Scientist: The target is a DUF2190 family protein from the TACK group. Its site mixes greasy side chains with charged ones and exposed backbone, so a binder has to cover the former without leaving the polar groups stranded. Ours is a helical minibinder of 64 residues.

The target sequence is: MEVYIMADNSGFPECEIGDLISSLTDSTVLNLEAEADITKGWPVYLSSDLKVSPCTGNENAIGIALQSVSAGQPCPVCVRGAVKVEAAGAITRGAAVQASANGKVAQLSDQAVDEGGTSTYTIYYARKLGIALCSASADGDQILILVGK

The starting binder is: QSENEFLRELLQDLIEGLKSGKVSPYNGREVAEVIEEMVEKINATEEVKELFQEFKRLVEEAMQ

Co-folded model of the target and the binder:
């Protein structure tokens, strides 16, 4: 027998991607109209006033969709809370995370800024979706993040 | 319950990460604020509370 399972580092193996772990933290959910079909567990961003679309890359995500919905329907979006997500690669526990392709979450990338021979860094805070509560070792691992800007 | 097991493992790993330099103090401070809220919500065990105080102390030392 061969079983294809993702590594699940979330500590909540009974939950699926996109589940809100409301017993762990208080949470805030907004019901926002979907402008495209959205899959449960995907990061979403404001694609127009008070409407959301699934992230296809590192858009400025506002939260995680808690249900799959069709375009035109309200989507419950977790904008603060602990949610199970799929990692797009290695993520260090405690690091800030951002949206990535294919409904995944990646470690937030820094951008260096050079100011006259002294290195400074500007973090893309608008892309910050939350922080990783678990580490991921590889693309496809399941982890828990705390959504919240 | 599983929330306490989750926090115990998370805190043990974060403490090790701070000591080894794998977790930056800036990230540690942000995570400590989140974990404090979790500890209060779940009525954490004494083991989890002790681990949290150790983690918080290490973060505060690193931020000085």
């Amino acid at each position: 027998m061969e079983v294809y399972i993702m590594a699940d580092n979330s500590g909540f193996p009974e939950c699926e991607i996109g589940d809100l772990i409301s017993s762990l933290t208080d949470s805030t959910v907004l019901n926002l109209e979907a402008e495209a079909d959205i899959t449960k567990g995907w990061p979403v961003y404001l694609s127009s006033d008070l409407k959301v679309s699934p992230c296809t890359g590192n858009e400025n995500a506002i939260g995680i969709a808690l249900q799959s919905v069709s375009a035109g329907q309200p989507c419950p979006v977790c904008v603060r809370g602990a949610v199970k997500v799929e990692a797009a690669g290695a993520i260090t526990r405690g690091a800030a995370v951002q949206a990535s392709a294919n409904g995944k979450v990646a470690q937030l990338s820094d951008q260096a800024v050079d100011e006259g021979g002294t290195s400074t860094y500007t973090i893309y805070y608008a892309r910050k979706l939350g922080i990783a509560l678990c580490s991921a070792s590889a693309d496809g691992d399941q982890i828990l993040i705390l959504v919240g800007k | 319950q599983s929330e306490n097991e989750f926090l115990r493992e998370l805190l043990q790993d974060l403490i090790e990460g701070l000591k080894s330099g794998k977790v930056s103090p800036y990230n540690g401070r942000e995570v400590a604020e989140v974990i404090e809220e979790m500890v209060e919500k779940i009525n954490a065990t004494e083991e989890v509370k002790e681990l949290f105080q150790e983690f918080k102390r290490l973060v505060e030392e690193a931020m000085q």

Colleague: Every structure and binding outcome here is computed, and none is measured. In the starting model, the binder's first helix lies against target F12, L24, R93 and L133, while its second reaches target T25, D26, K128 and I131. We compare each candidate with the parent, the best design so far.

Scientist: What does S2→Y/G17→N/N27→D do?

Colleague: It is predicted to bind far more tightly, and becomes the parent. On helix 1, N17 hydrogen bonds to the backbone of target R93, where glycine had no lasting contact. On helix 2, D27 trades a faint touch on target G94 and A95 for a salt bridge with K128. Y2 only grazes the target, and binder V23 settles against target G94. The new polar links plausibly help, though no swap is isolated.

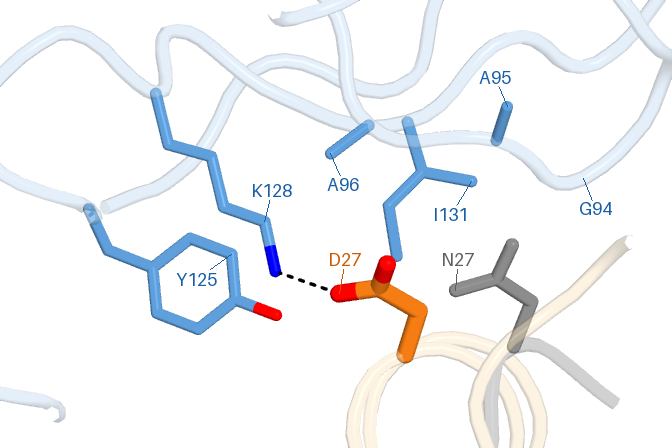
N27→D near target G94, A95 and K128, with the old side chain gray, the new one orange and target residues blue. Each close-up shows one of several predicted models, with close polar atoms joined by dashes; the discussion ignores those that don't recur across predictions.

Scientist: And V31→L/V34→A, on helix 2?

Colleague: Tighter binding is predicted, so both swaps carry forward. Position 31 still rests on target I131, and position 34 on target L146, while binder L7 now meets target L24. Enlarging one side chain and shrinking its neighbor may seat the helices better.

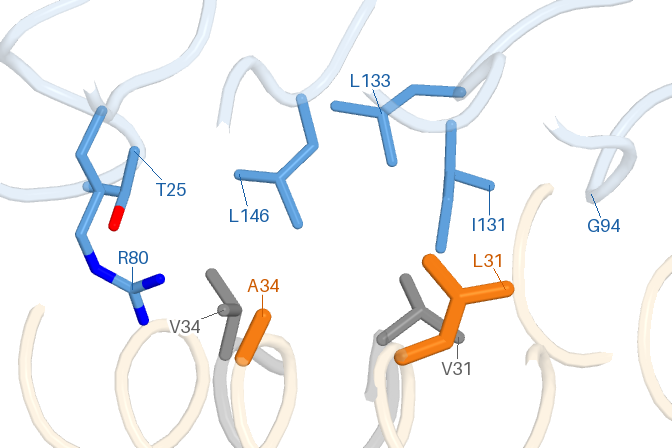
V31→L/V34→A beside target I131, L133 and L146.

Scientist: How about Y2→N/L10→V/A34→V?

Colleague: Predicted binding is about the same, and the parent stays. On helix 1, the shorter V10 keeps target R93 but loses L133. N2 leaves the surface, and V34 touches target L146 as alanine did. Binder L14 picks up target R93 while binder L7 loses target L24, so gains and losses may cancel.

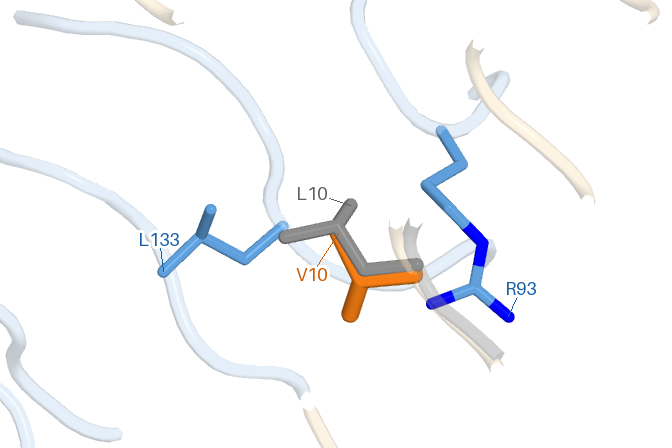
L10→V beside target R93 and L133.

Scientist: What happens with L10→H/K22→Y?

Colleague: This candidate is predicted to bind far more weakly. H10 hydrogen bonds to target R93 and exchanges L133 for C134, while Y22, in a binder loop, hardly reaches target T92, where lysine rested. The valine candidate also lost target L133 without a net penalty, so polarity at position 10, or the loop swap, is the likelier cause.

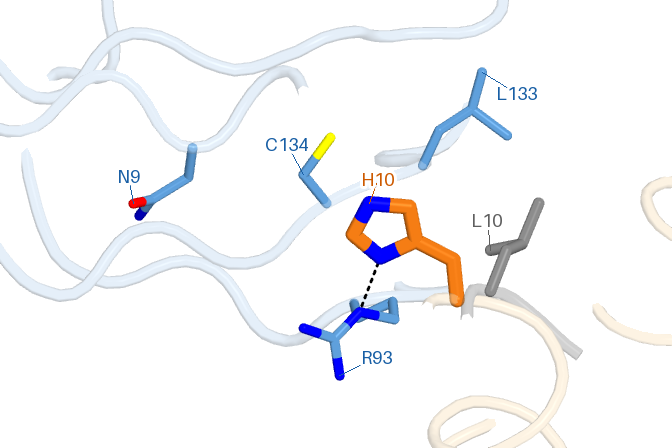
L10→H among target R93, L133 and C134.

Scientist: And Y2→L/L10→Q/D27→W?

Colleague: It is expected to bind more weakly. W27 lies against target A96, Y125 and K128, but cannot make aspartate's salt bridge. L2 gains target F12, and Q10 exchanges target L133 for C134 while hydrogen bonding to R93. Binder N17 also loses its backbone bond. The added packing apparently fails to repay those losses.

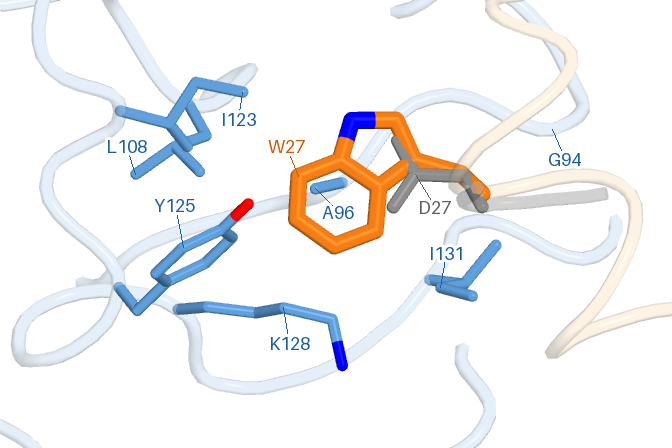
D27→W near target A96, Y125 and K128.

Scientist: What about D13→E/L14→V/L31→Y?

Colleague: The prediction is much weaker binding. E13 retains the salt bridge to target R93, and V14 is as peripheral as leucine was. Y31 keeps target I131 and adds hydrogen bonds to the G94 and A96 backbone, while binder L7 slips off target L24. These contacts don't explain so large a drop.

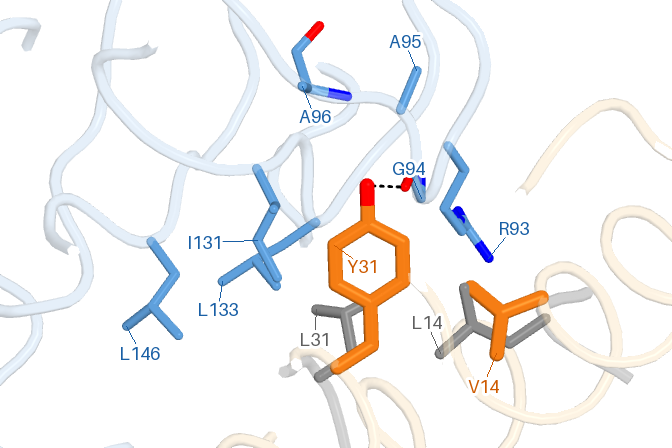
L31→Y/L14→V with target R93, G94, A96 and I131.

Scientist: How does E9→D/D13→Q/L14→E fare?

Colleague: It is predicted to bind far more weakly, with no reliable placement on the target. In the parent, these helix 1 positions all sit near target R93, with D13 forming the salt bridge. Neutralizing that aspartate and charging a leucine position could each do harm.

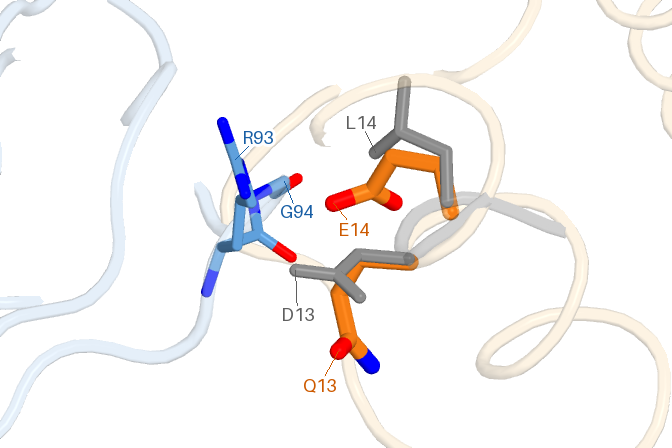
D13→Q/L14→E laid onto the parent's pose, near target R93 and G94.

Scientist: And A32→V/N43→G/F52→H?

Colleague: This one is predicted to bind more tightly and takes over as parent. The positions lie in helix 2, a loop and helix 3, respectively, and none holds a contact with the target before or after. An effect on the binder's own shape is possible, but the contacts offer no explanation.

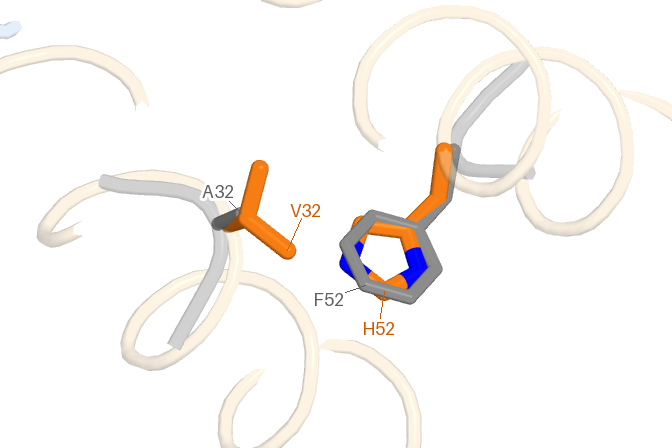
A32→V/F52→H, with no target residue near enough to draw.

Scientist: What comes of F6→Y/E9→Y/V23→N?

Colleague: Modelled binding is far weaker. Binder F6 nestles among target F12, L24, L133, C134 and L144. Tyrosine hydrogen bonds to the backbone of target S10, but keeps only F12 and L24 from that cluster. Y9 remains marginal, and N23 adds a bond to the backbone of target R93. The hydroxyl at position 6 may draw the ring out of its greasy seat, though the other swaps could contribute.

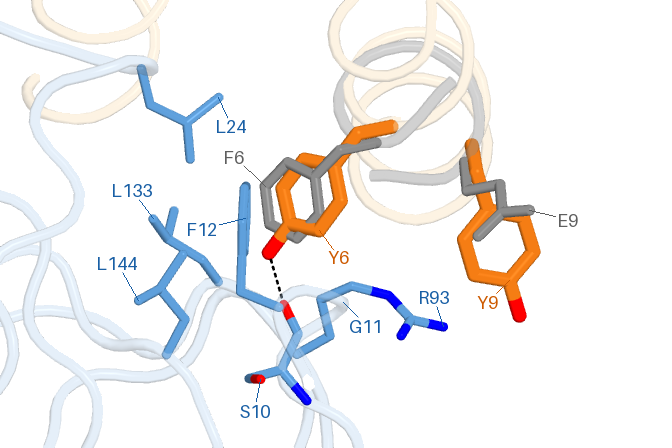
F6→Y/E9→Y with target S10, F12, L24, R93 and L133.

Scientist: And Y2→W/L7→M/L10→V?

Colleague: It should bind far more weakly, by the prediction. W2 goes beyond tyrosine's light touch to cover target F12, I21 and L24, but binder F6 loses target F12. M7 gives up target L24, and V10 gives up target L133. Since V10 was tolerated in other company, disturbed packing near the start of helix 1 seems more likely to be responsible.

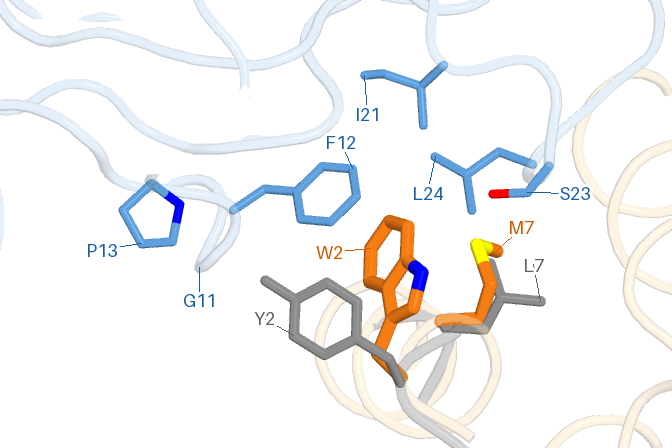
Y2→W/L7→M near target F12, I21 and L24.

Scientist: What about E3→R/L7→E/L14→W?

Colleague: Far weaker binding is predicted, and the model finds no convincing arrangement. The parent's E3 hydrogen bonds to target S23, and both E3 and L7 lean on target L24. A charge replacing L7 could suit that leucine poorly, while tryptophan adds bulk where L14 only skimmed the target.

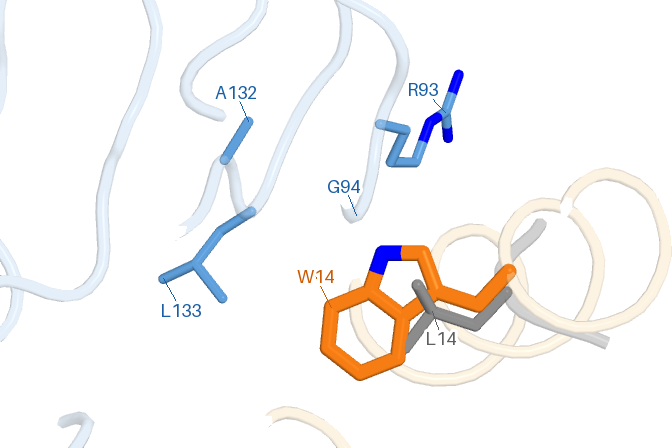
L14→W beside target R93, G94 and L133.

Scientist: How does D13→N/E30→R/I42→Y compare?

Colleague: It is expected to bind much more weakly, and its position is uncertain. In the parent, D13 pairs with target R93 and E30 with target K128, while I42 is peripheral. Both acids disappear, and arginine would put a positive charge near that lysine, so lost charge pairing is a reasonable guess.

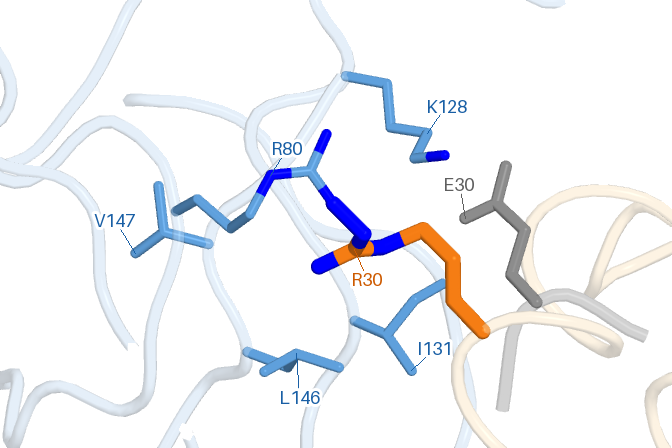
E30→R near target R80, K128 and I131.

Scientist: And F6→P/L31→F?

Colleague: Predicted binding falls sharply, leaving no trustworthy complex to inspect. Proline removes the ring that filled the target's hydrophobic cluster, and it tends to disrupt helices because it lacks a backbone NH. Phenylalanine might also crowd the spot where L31 meets target I131.

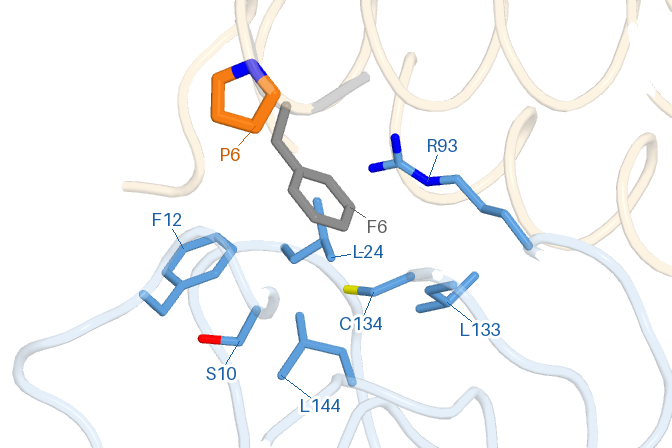
F6→P laid onto the parent's pose, among target F12, L24, L133 and L144.

Scientist: What does E3→W/L10→E/M38→D give?

Colleague: A candidate predicted to bind far more weakly, without a settled binding mode. The parent's L10 covers target R93 and L133, and its M38, on helix 2, covers target L24 and T25. Acids there would probably be costly to strip of water. W3 also removes the glutamate that bonded to target S23.

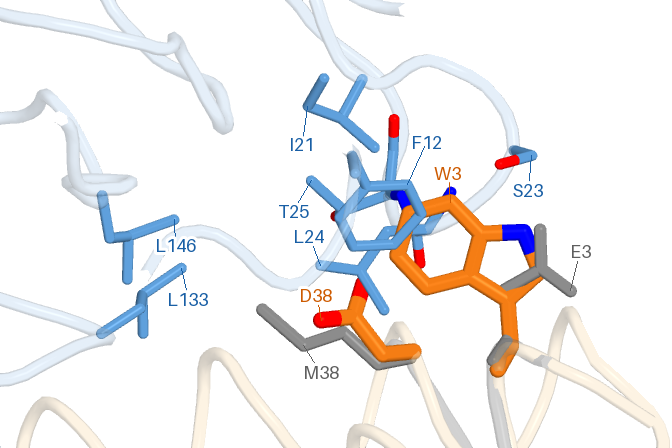
E3→W/M38→D laid onto the parent's pose, near target S23, L24 and T25.

Scientist: How about E30→W/K41→N?

Colleague: The model has it binding much more weakly. W30 lies on target I131, L146 and G148 but forfeits the salt bridge to K128. Further along helix 2, K41 paired with target D26 and bonded to the S22 backbone, whereas the shorter N41 only brushes that loop. Extra hydrophobic contact seems a poor substitute for these charge pairs.

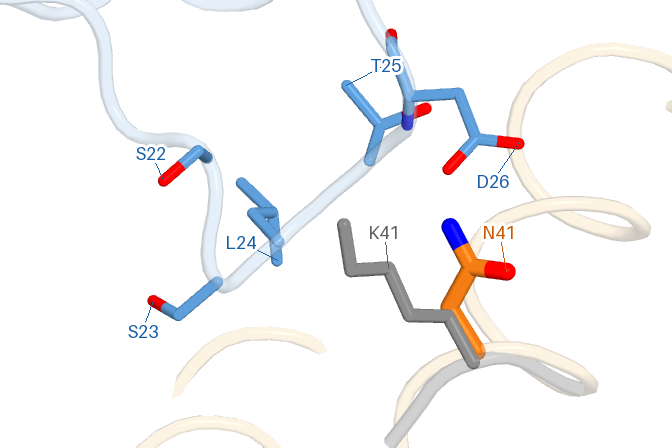
K41→N beside target S22, T25 and D26.

Scientist: And E3→Q/K22→L/M38→I?

Colleague: That is predicted to bind more weakly. Q3 loses the hydrogen bond to target S23, L22 largely lets go of target T92, and binder L7 loses target L24. I38 keeps methionine's contacts with target L24 and T25, so the contacts point more toward the other swaps, without proving it.

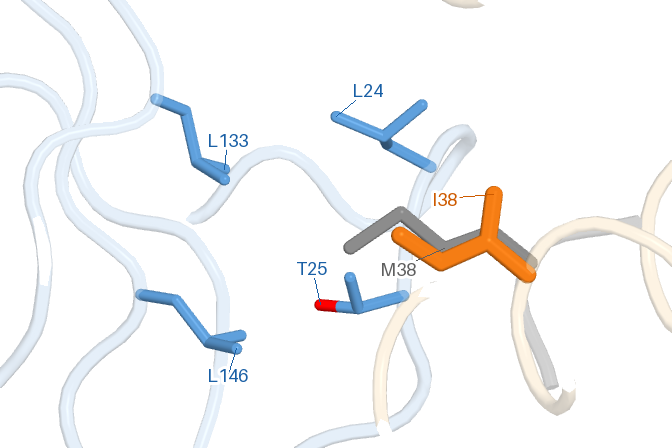
M38→I with target L24, T25, L133 and L146.

Scientist: What happens with L7→V/L14→E/N17→Q?

Colleague: Computed binding is far weaker. V7 falls short of target L24, and Q17 loses asparagine's bond to the backbone of target R93, suggesting that the amide's reach matters. Binder K22 loses target T92, and binder K41 its bond to target S22. E14 stays marginal at the interface, though its charge might unsettle the binder itself.

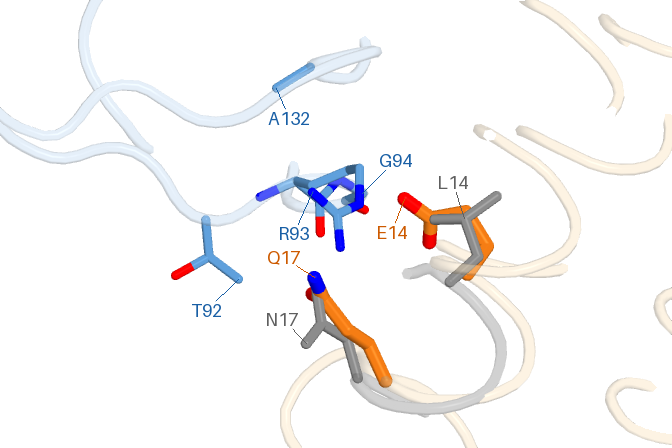
N17→Q/L14→E near target T92, R93 and G94.

Scientist: And L10→Q/I42→S?

Colleague: It is predicted to bind far more weakly. Q10 hydrogen bonds to target R93 but leaves L133, and S42 loses isoleucine's faint touch on target S23 and L24. New contacts elsewhere, including binder E37 with target T25, don't compensate. This fits a preference for a nonpolar residue at position 10, although that position never changes alone.

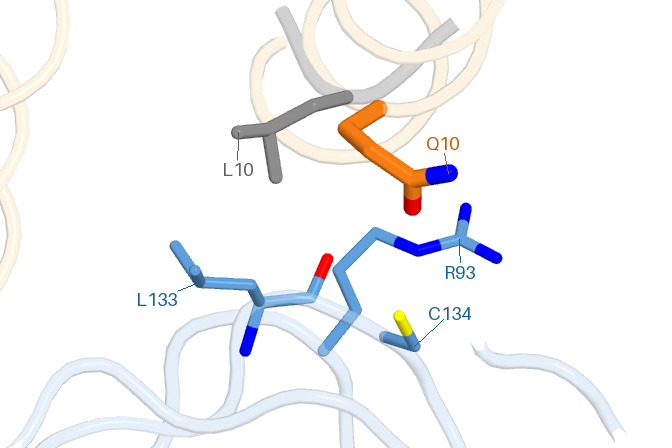
L10→Q beside target R93, L133 and C134.

Scientist: Which design comes out best overall?

Colleague: The one combining S2→Y/G17→N/N27→D, V31→L/V34→A and A32→V/N43→G/F52→H. It is predicted to bind far more tightly than the start, with a confidently modelled interface.

Its sequence is: QYENEFLRELLQDLIENLKSGKVSPYDGRELVEAIEEMVEKIGATEEVKELHQEFKRLVEEAMQ

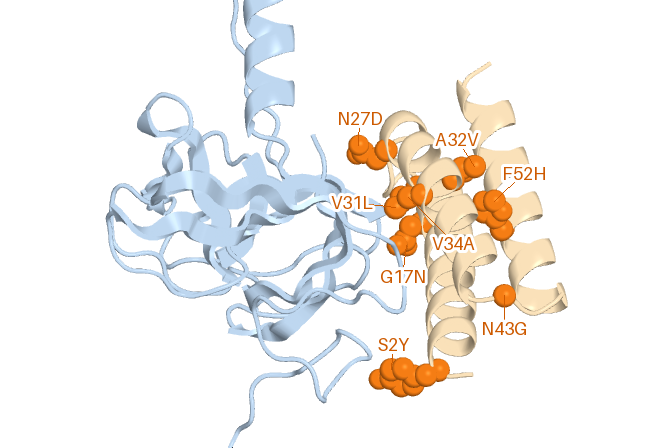
The whole final complex, with the target pale blue, the binder pale orange and side chains that differ from the start as orange spheres.

Scientist: So what does this target want from a binder?

Colleague: The predictions favor a nonpolar center: phenylalanine at binder position 6 for the cluster around target F12 and L133, leucine at 7 and methionine at 38 for target L24, and aliphatic side chains at 10 and 31 for target R93 and I131, respectively.

Around it they favor matched charges, with acids at binder 13 for target R93 and at 27 and 30 for target K128, and lysine at 41 for target D26. Binder E3 and N17 supply hydrogen bonds to target S23 and the R93 backbone.

They disfavor polar groups in the center, proline in helix 1, aromatic rings at 31, and exchanging salt bridges for bulk. Because the swaps come in groups, each preference is an inference, but added contacts repeatedly fail to improve predicted binding when they displace existing ones.